# Fitting a minibinder to GABARAPL2

The binder covers a surface of gamma-aminobutyric acid receptor-associated protein-like 2 (GABARAPL2) where an exposed strand runs beside a helix. Hydrophobic side chains lie between the two, with lysines and arginines around the rim.

Target sequence: MKWMFKEDHSLEHRCVESAKIRNKYPDRVPVIVEKVSGSQIVDIDKRKYLVPSDITVAQFMWIIRKRIQLPSEKAIFLFVDKTVPQSSLTMGQLYEKEKDEDGFLYVAYSGENTFGY

Starting binder: PLEGLSPHERRIYRRMERFDRRVNRAYAVLRRRDDARGPEDAVSADAWLPIYHVAMRFERRMRRRLAQ

This is the structural model for those sequences.
Amino acid sequence: MKWMFKEDHSLEHRCVESAKIRNKYPDRVPVIVEKVSGSQIVDIDKRKYLVPSDITVAQFMWIIRKRIQLPSEKAIFLFVDKTVPQSSLTMGQLYEKEKDEDGFLYVAYSGENTFGY
Amino acid sequence: PLEGLSPHERRIYRRMERFDRRVNRAYAVLRRRDDARGPEDAVSADAWLPIYHVAMRFERRMRRRLAQ
């Protein structure tokens, strides 16, 4: 998947930014959220999030649903490294397992239960 | 959802709908605040969590009432 955040910011800048966030907010994790290319779901208007490490993936998904104003009957799926993370994991656990080399956790979302390109 | 809802079920679903609209209005306030900051400023999930917890308690209560 092509991440617009990586296209817009150099690796050096992303590393500096994630380190500043982690140093200033040690109980939070920095997360980038972008729509899977080709998904019919509405685009998210903000992509960078500070997320408490002790909330679950399920709680974070609910927050994203509300951010994009997705009706409760519509499905949303989150993907990390092309796989669906367990909803009971904490975001801190997910971050430590799957964070990028730049120190951000990258989360894709789609209206389909399949990862697209 | 289900056609043929009982009066009891209909009342519960109407309450859930009204509550969902209130939740969405609260998020609209937070959304406008976040939009007023720069496009590269991080959105703090902390401000959204209290609303999540209230919504989950309400939903749990409504599900119990539907089961009755």

The 68-residue binder has two helices joined by a loop. The loop follows the target strand from Lys48 to Leu50, while both helices meet the target helix carrying Trp62, Ile63, Lys66 and Arg67. All structures and binding outcomes here are computed, not measured. Each mutant makes two swaps in the working design, the best binder so far, and is compared with it.

## The hydrophobic floor and its charged rim

Changing aspartate 35 to arginine and alanine 45 to isoleucine is predicted to be advantageous. In the first helix, Asp35 pairs with target Arg67 but sits near the like-charged target Asp45; Arg35 forms a salt bridge with that aspartate instead. In the loop, Ile45 extends alanine's contact with target Val51 to Pro52 and Ile63. Better charge matching and fuller packing may both contribute, and both swaps are kept.

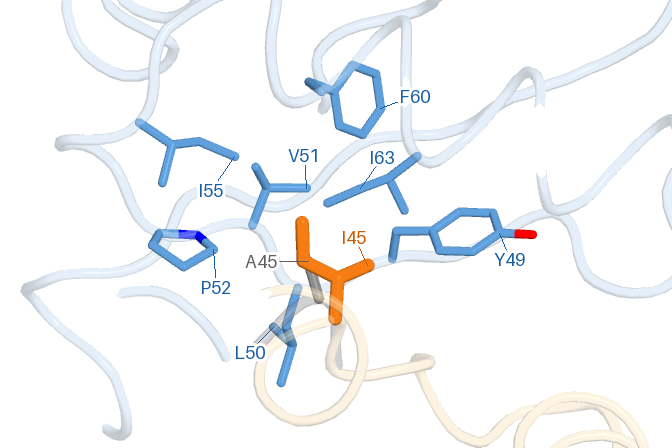
Alanine 45 (gray) to isoleucine (orange), with target residues in blue, including Val51, Pro52 and Ile63. Only one of the repeated predictions is pictured each time, with dashes for its possible hydrogen bonds; the text follows the consensus of the predictions, so the two can differ.

The calculation disfavors alanine 28 to leucine with tyrosine 52 to lysine. Ala28 in the first helix has no lasting target partner, whereas Tyr52 in the second rests against target Gln59 and Trp62. Losing that ring is a plausible cause, but the mutant cannot be placed reliably, so its contacts are unknown.

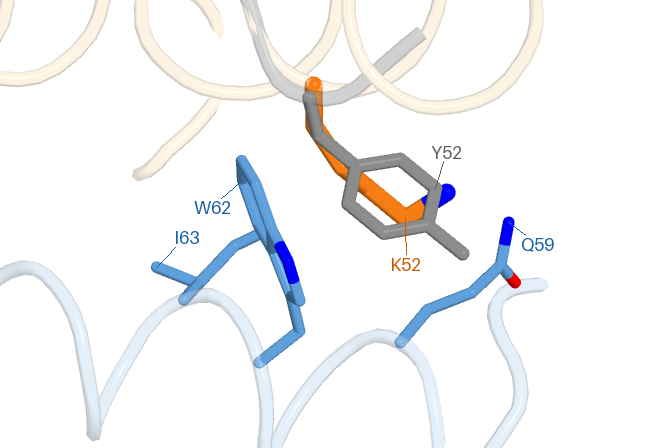
Tyrosine 52 to lysine, beside target Gln59, Trp62 and Ile63.

Arginine 31 to phenylalanine with aspartate 34 to alanine is predicted to be tolerated, with no clear gain. Both lie in the first helix. Phe31 leans on target Arg67 as the arginine does, while Ala34 gives up a salt bridge to that residue and makes a backbone hydrogen bond to target Lys46. These changes may offset each other, and the working design stays as it is.

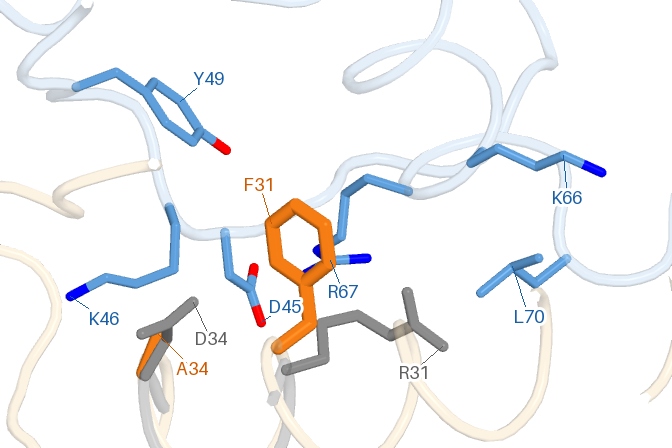
Arginine 31 to phenylalanine and aspartate 34 to alanine, near target Lys46 and Arg67.

With aspartate 20 to arginine and serine 44 to alanine, predicted binding is weaker. Asp20 in the first helix forms a salt bridge with target Lys66, whereas Arg20 shares the lysine's charge and hardly reaches it. Loop position 44 only grazes target Leu50 either way, so the lost charge pair is the likelier cause.

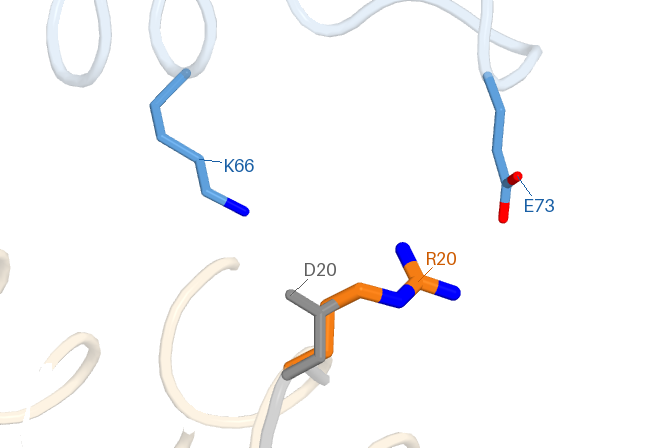
Aspartate 20 to arginine, with target Lys66 and Glu73.

## The target helix and the start of the binder loop

Tyrosine 27 to phenylalanine with glutamate 40 to aspartate leaves predicted binding about the same. In the first helix, either ring lies against target Trp62 and Lys66, suggesting that the hydroxyl adds little. In the loop, Asp40 keeps the backbone hydrogen bond to target Lys48 and trades a hydrogen bond to target His9 for a salt bridge with target Arg47. This mutant is set aside.

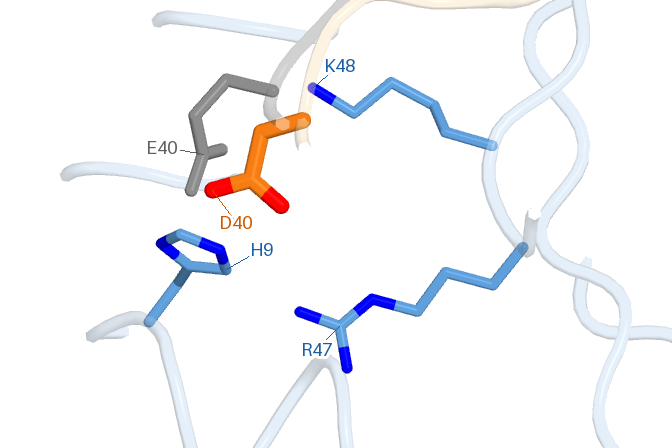
Glutamate 40 to aspartate, with target His9, Arg47 and Lys48.

Swapping tyrosine 27 to aspartate and histidine 53 to threonine is predicted to be damaging. Asp27 loses the ring's contact with target Trp62 and only brushes target Lys66, so a complementary charge seems a poor substitute for aromatic surface. Position 53 in the second helix stays at the fringe of target Gln59. Elsewhere, binder Arg35 loses its salt bridge, while binder Arg31 gains one with target Asp45 but approaches the positive target Arg67.

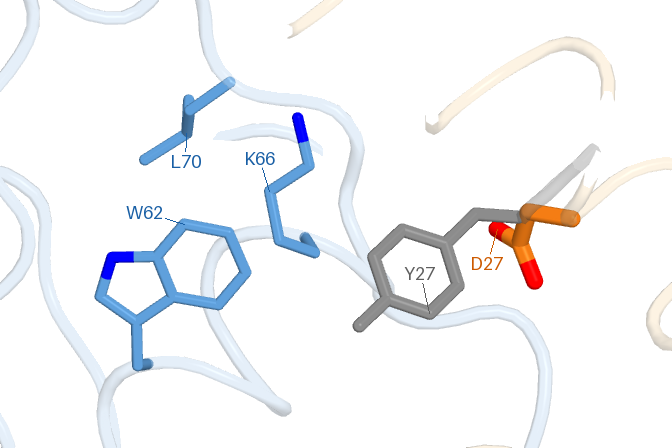
Tyrosine 27 to aspartate, with target Trp62, Lys66 and Leu70.

Glutamate 40 to lysine with leucine 49 to proline is disfavored by the calculation. Glu40 hydrogen-bonds to target His9 and Lys48, and Leu49 in the second helix touches target Ile55 and Ile63. No dependable arrangement emerges for the mutant. Reversing a charge near basic residues and putting proline in a helix are both possible reasons.

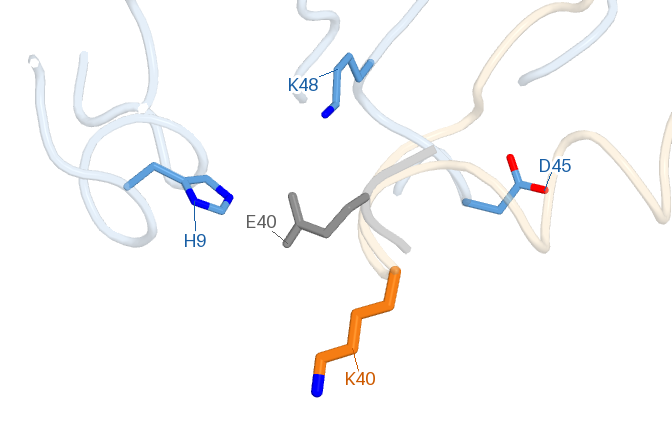
Glutamate 40 to lysine, with the mutant overlaid on the working design's pose near target His9, Asp45 and Lys48.

Pairing tyrosine 27 to phenylalanine with aspartate 41 to alanine makes the modelled interaction stronger. Phe27 again preserves the contacts with target Trp62 and Lys66. In the loop, Asp41 skims target Lys48, and Ala41 skims both it and target Lys46. The earlier neutral Phe27 mutant hints that Ala41 matters, but neither swap is tested alone and the contacts do not explain the gain. Both enter the working design.

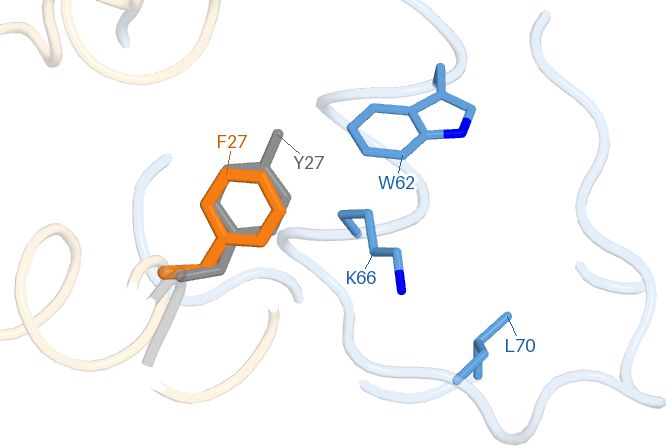
Tyrosine 27 to phenylalanine, with target Trp62, Lys66 and Leu70.

## The target strand and its flanking arginines

For valine 43 to aspartate with aspartate 46 to glutamine, predicted binding is weaker. Loop residue Val43 nestles among target Lys46, Tyr49 and Arg67. Asp43 retains the tyrosine contact and the backbone pairing with the strand, and forms a salt bridge with target Arg67, but loses the Lys46 contact. At the start of the second helix, Gln46 forfeits the salt bridge to target Arg28. That loss, or the cost of partly burying a charge at 43, may outweigh the new pair.

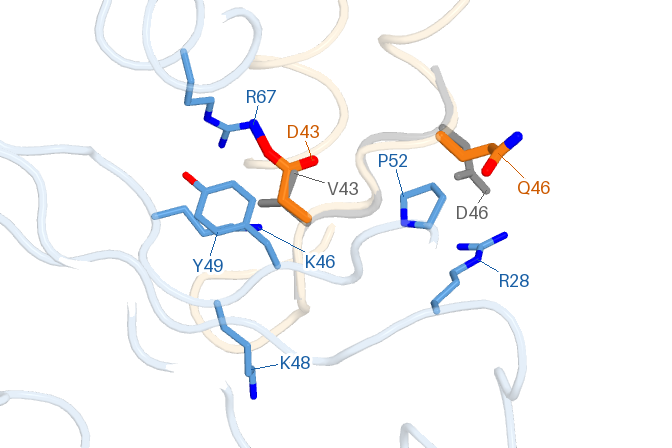
Valine 43 to aspartate and aspartate 46 to glutamine, with target Arg28, Lys46, Tyr49 and Arg67.

The mutant carrying arginine 31 to tyrosine and histidine 53 to leucine is disfavored by the calculation. In the working design, Arg31 now lies against target Gln69 and hydrogen-bonds to it; Tyr31 makes only glancing contact there and with target Arg67. Position 53 remains peripheral, which points to the lost arginine contacts.

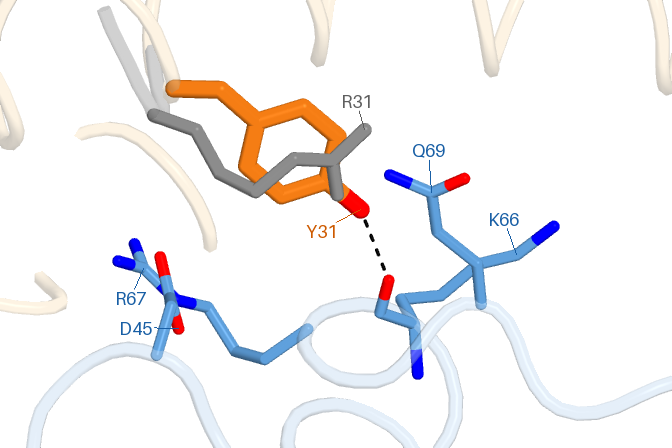
Arginine 31 to tyrosine, near target Arg67 and Gln69.

Valine 43 to tyrosine with aspartate 46 to isoleucine is predicted to be severely damaging. Tyr43 keeps the backbone pairing and contacts with target Lys46 and Tyr49, but not Arg67. Ile46 touches target Arg28 and Pro52 without replacing the salt bridge. The missing charge is again a suspect, and the bulky ring may add to the cost.

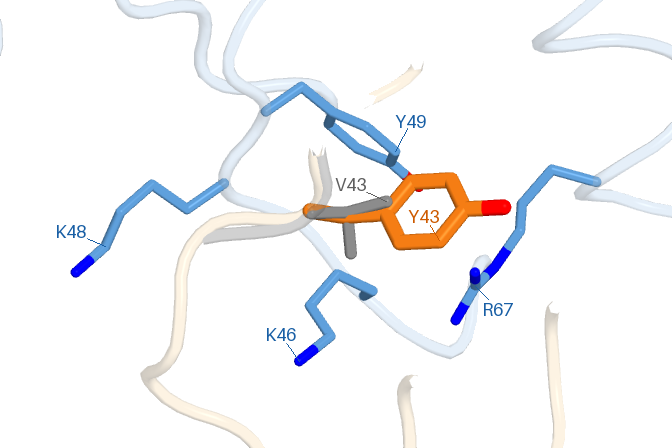
Valine 43 to tyrosine, among target Lys46, Lys48, Tyr49 and Arg67.

## The binder loop and the adjoining helix ends

The calculation favors tryptophan 48 to valine with leucine 49 to isoleucine. Early in the second helix, Trp48 spans target Ile63, Lys66 and Arg67, while Val48 meets only Ile63. Position 49 stays against target Ile55, and binder Ile45 loses a backbone hydrogen bond to target Leu50. These reduced contacts do not explain the gain, though a smaller residue may fit more easily. Both swaps are carried forward.

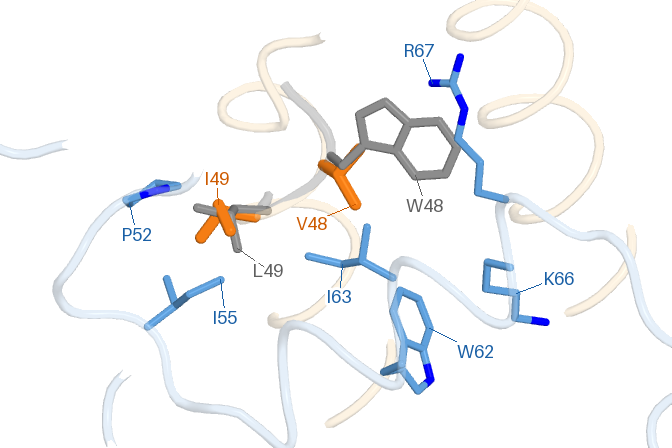
Tryptophan 48 to valine and leucine 49 to isoleucine, with target Ile55, Ile63, Lys66 and Arg67.

With aspartate 34 to glutamine and arginine 35 to lysine, the modelled interaction gets weaker. Gln34 offers target Arg67 a hydrogen bond in place of a salt bridge and close packing. Arg35 by now only grazes target Asp45 and Lys46, and Lys35 grazes just the latter. The lost bridge may contribute, although the earlier Ala34 mutant tolerates its removal.

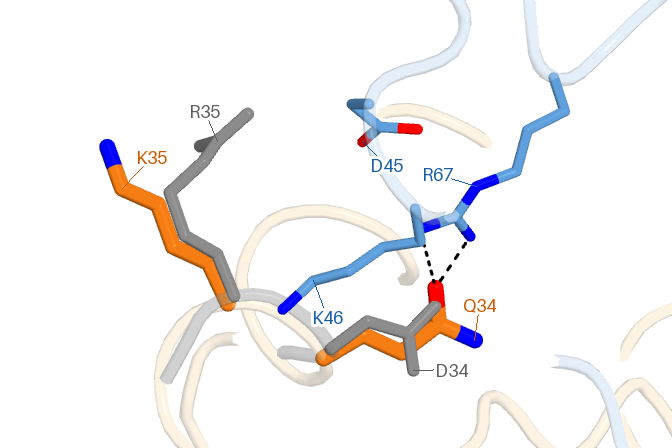
Aspartate 34 to glutamine and arginine 35 to lysine, with target Asp45, Lys46 and Arg67.

Glutamate 40 to tyrosine, with isoleucine 49 back to leucine, makes predicted binding far weaker. Glu40 holds target Lys48 through a backbone hydrogen bond. Tyr40 instead hydrogen-bonds to target Glu17 and lies among target Ile21, Lys48, Tyr49 and Leu50. Nearby, binder Ala41 gains contacts while Ala42 and Val43 lose some. Position 49 still meets target Ile55, so a rearranged loop is the likelier cause. Added contacts need not mean a better fit.

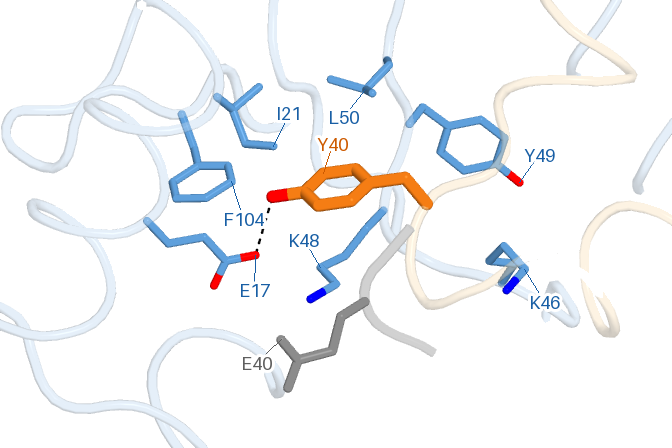
Glutamate 40 to tyrosine, with the old binder overlaid on the new pose near target Glu17, Ile21 and Lys48.

Serine 44 to valine with arginine 65 to leucine is predicted to be damaging. Ser44 brushes target Leu50, and Val44 adds only a faint contact with target Arg28. Position 65, far along the second helix, does not consistently reach the target in either form. The contacts leave this result unexplained.

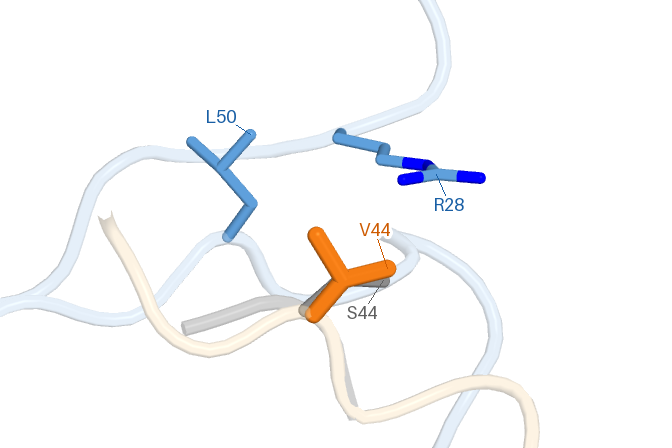
Serine 44 to valine, beside target Arg28 and Leu50.

With serine 44 to threonine and valine 48 to alanine, predicted binding is stronger. Thr44 settles against target Leu50, and Ala48 still reaches target Ile63. Binder Ile45 gains contact with target Tyr49, while binder Asp34 loses its packing against target Arg67 but keeps the salt bridge. Threonine may suit by adding bulk while retaining the hydroxyl that alanine and valine lack, though the smaller residue at 48 could equally contribute. Both swaps are kept.

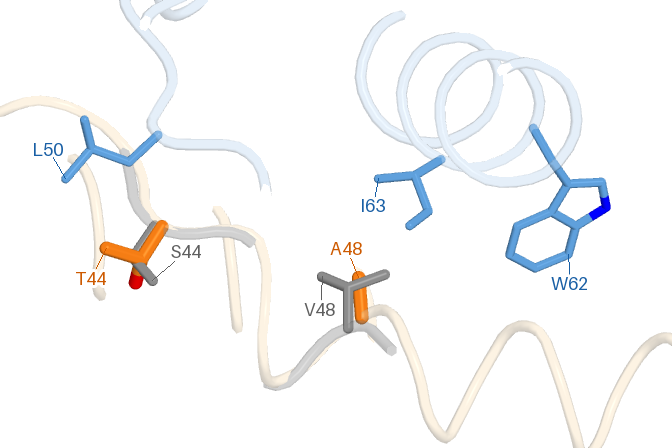
Valine 48 to alanine and serine 44 to threonine, with target Leu50, Trp62 and Ile63.

## The whole interface

This working design is the best of the series, with a confidently modelled interface and far stronger predicted binding than the start. It differs from the start by Phe27, Arg35, Ala41, Thr44, Ile45, Ala48 and Ile49.

Final binder: PLEGLSPHERRIYRRMERFDRRVNRAFAVLRRRDRARGPEAAVTIDAAIPIYHVAMRFERRMRRRLAQ

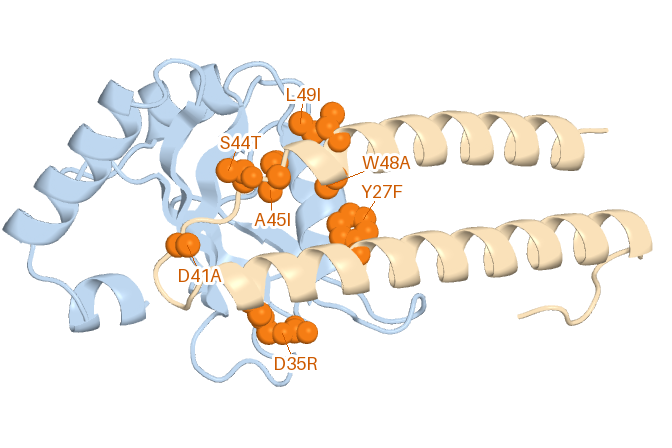
The final complex, with the target pale blue, the binder pale orange and side chains that differ from the start as orange spheres.

The predictions favor a binder loop that pairs its backbone with target Lys48 and Leu50, using compact Val43, with Thr44 beside it and Ile45 covering target Tyr49, Val51, Pro52 and Ile63. In the binder helices, they favor aromatic rings at 27 and 52 against target Trp62, a small side chain at 48 and an aliphatic one at 49. Around the rim, they favor acidic binder residues at 20 and 46, facing target Lys66 and Arg28, and either acid at 40. Binder Arg31 and Asp34 supply polar contacts whose value seems to depend on context.

Because the swaps come in pairs, the cautions are inferences too. The predictions argue against replacing the interface rings with charged residues, removing the acids at 20, 40 or 46, placing charge or bulk at 43, and putting proline at 49.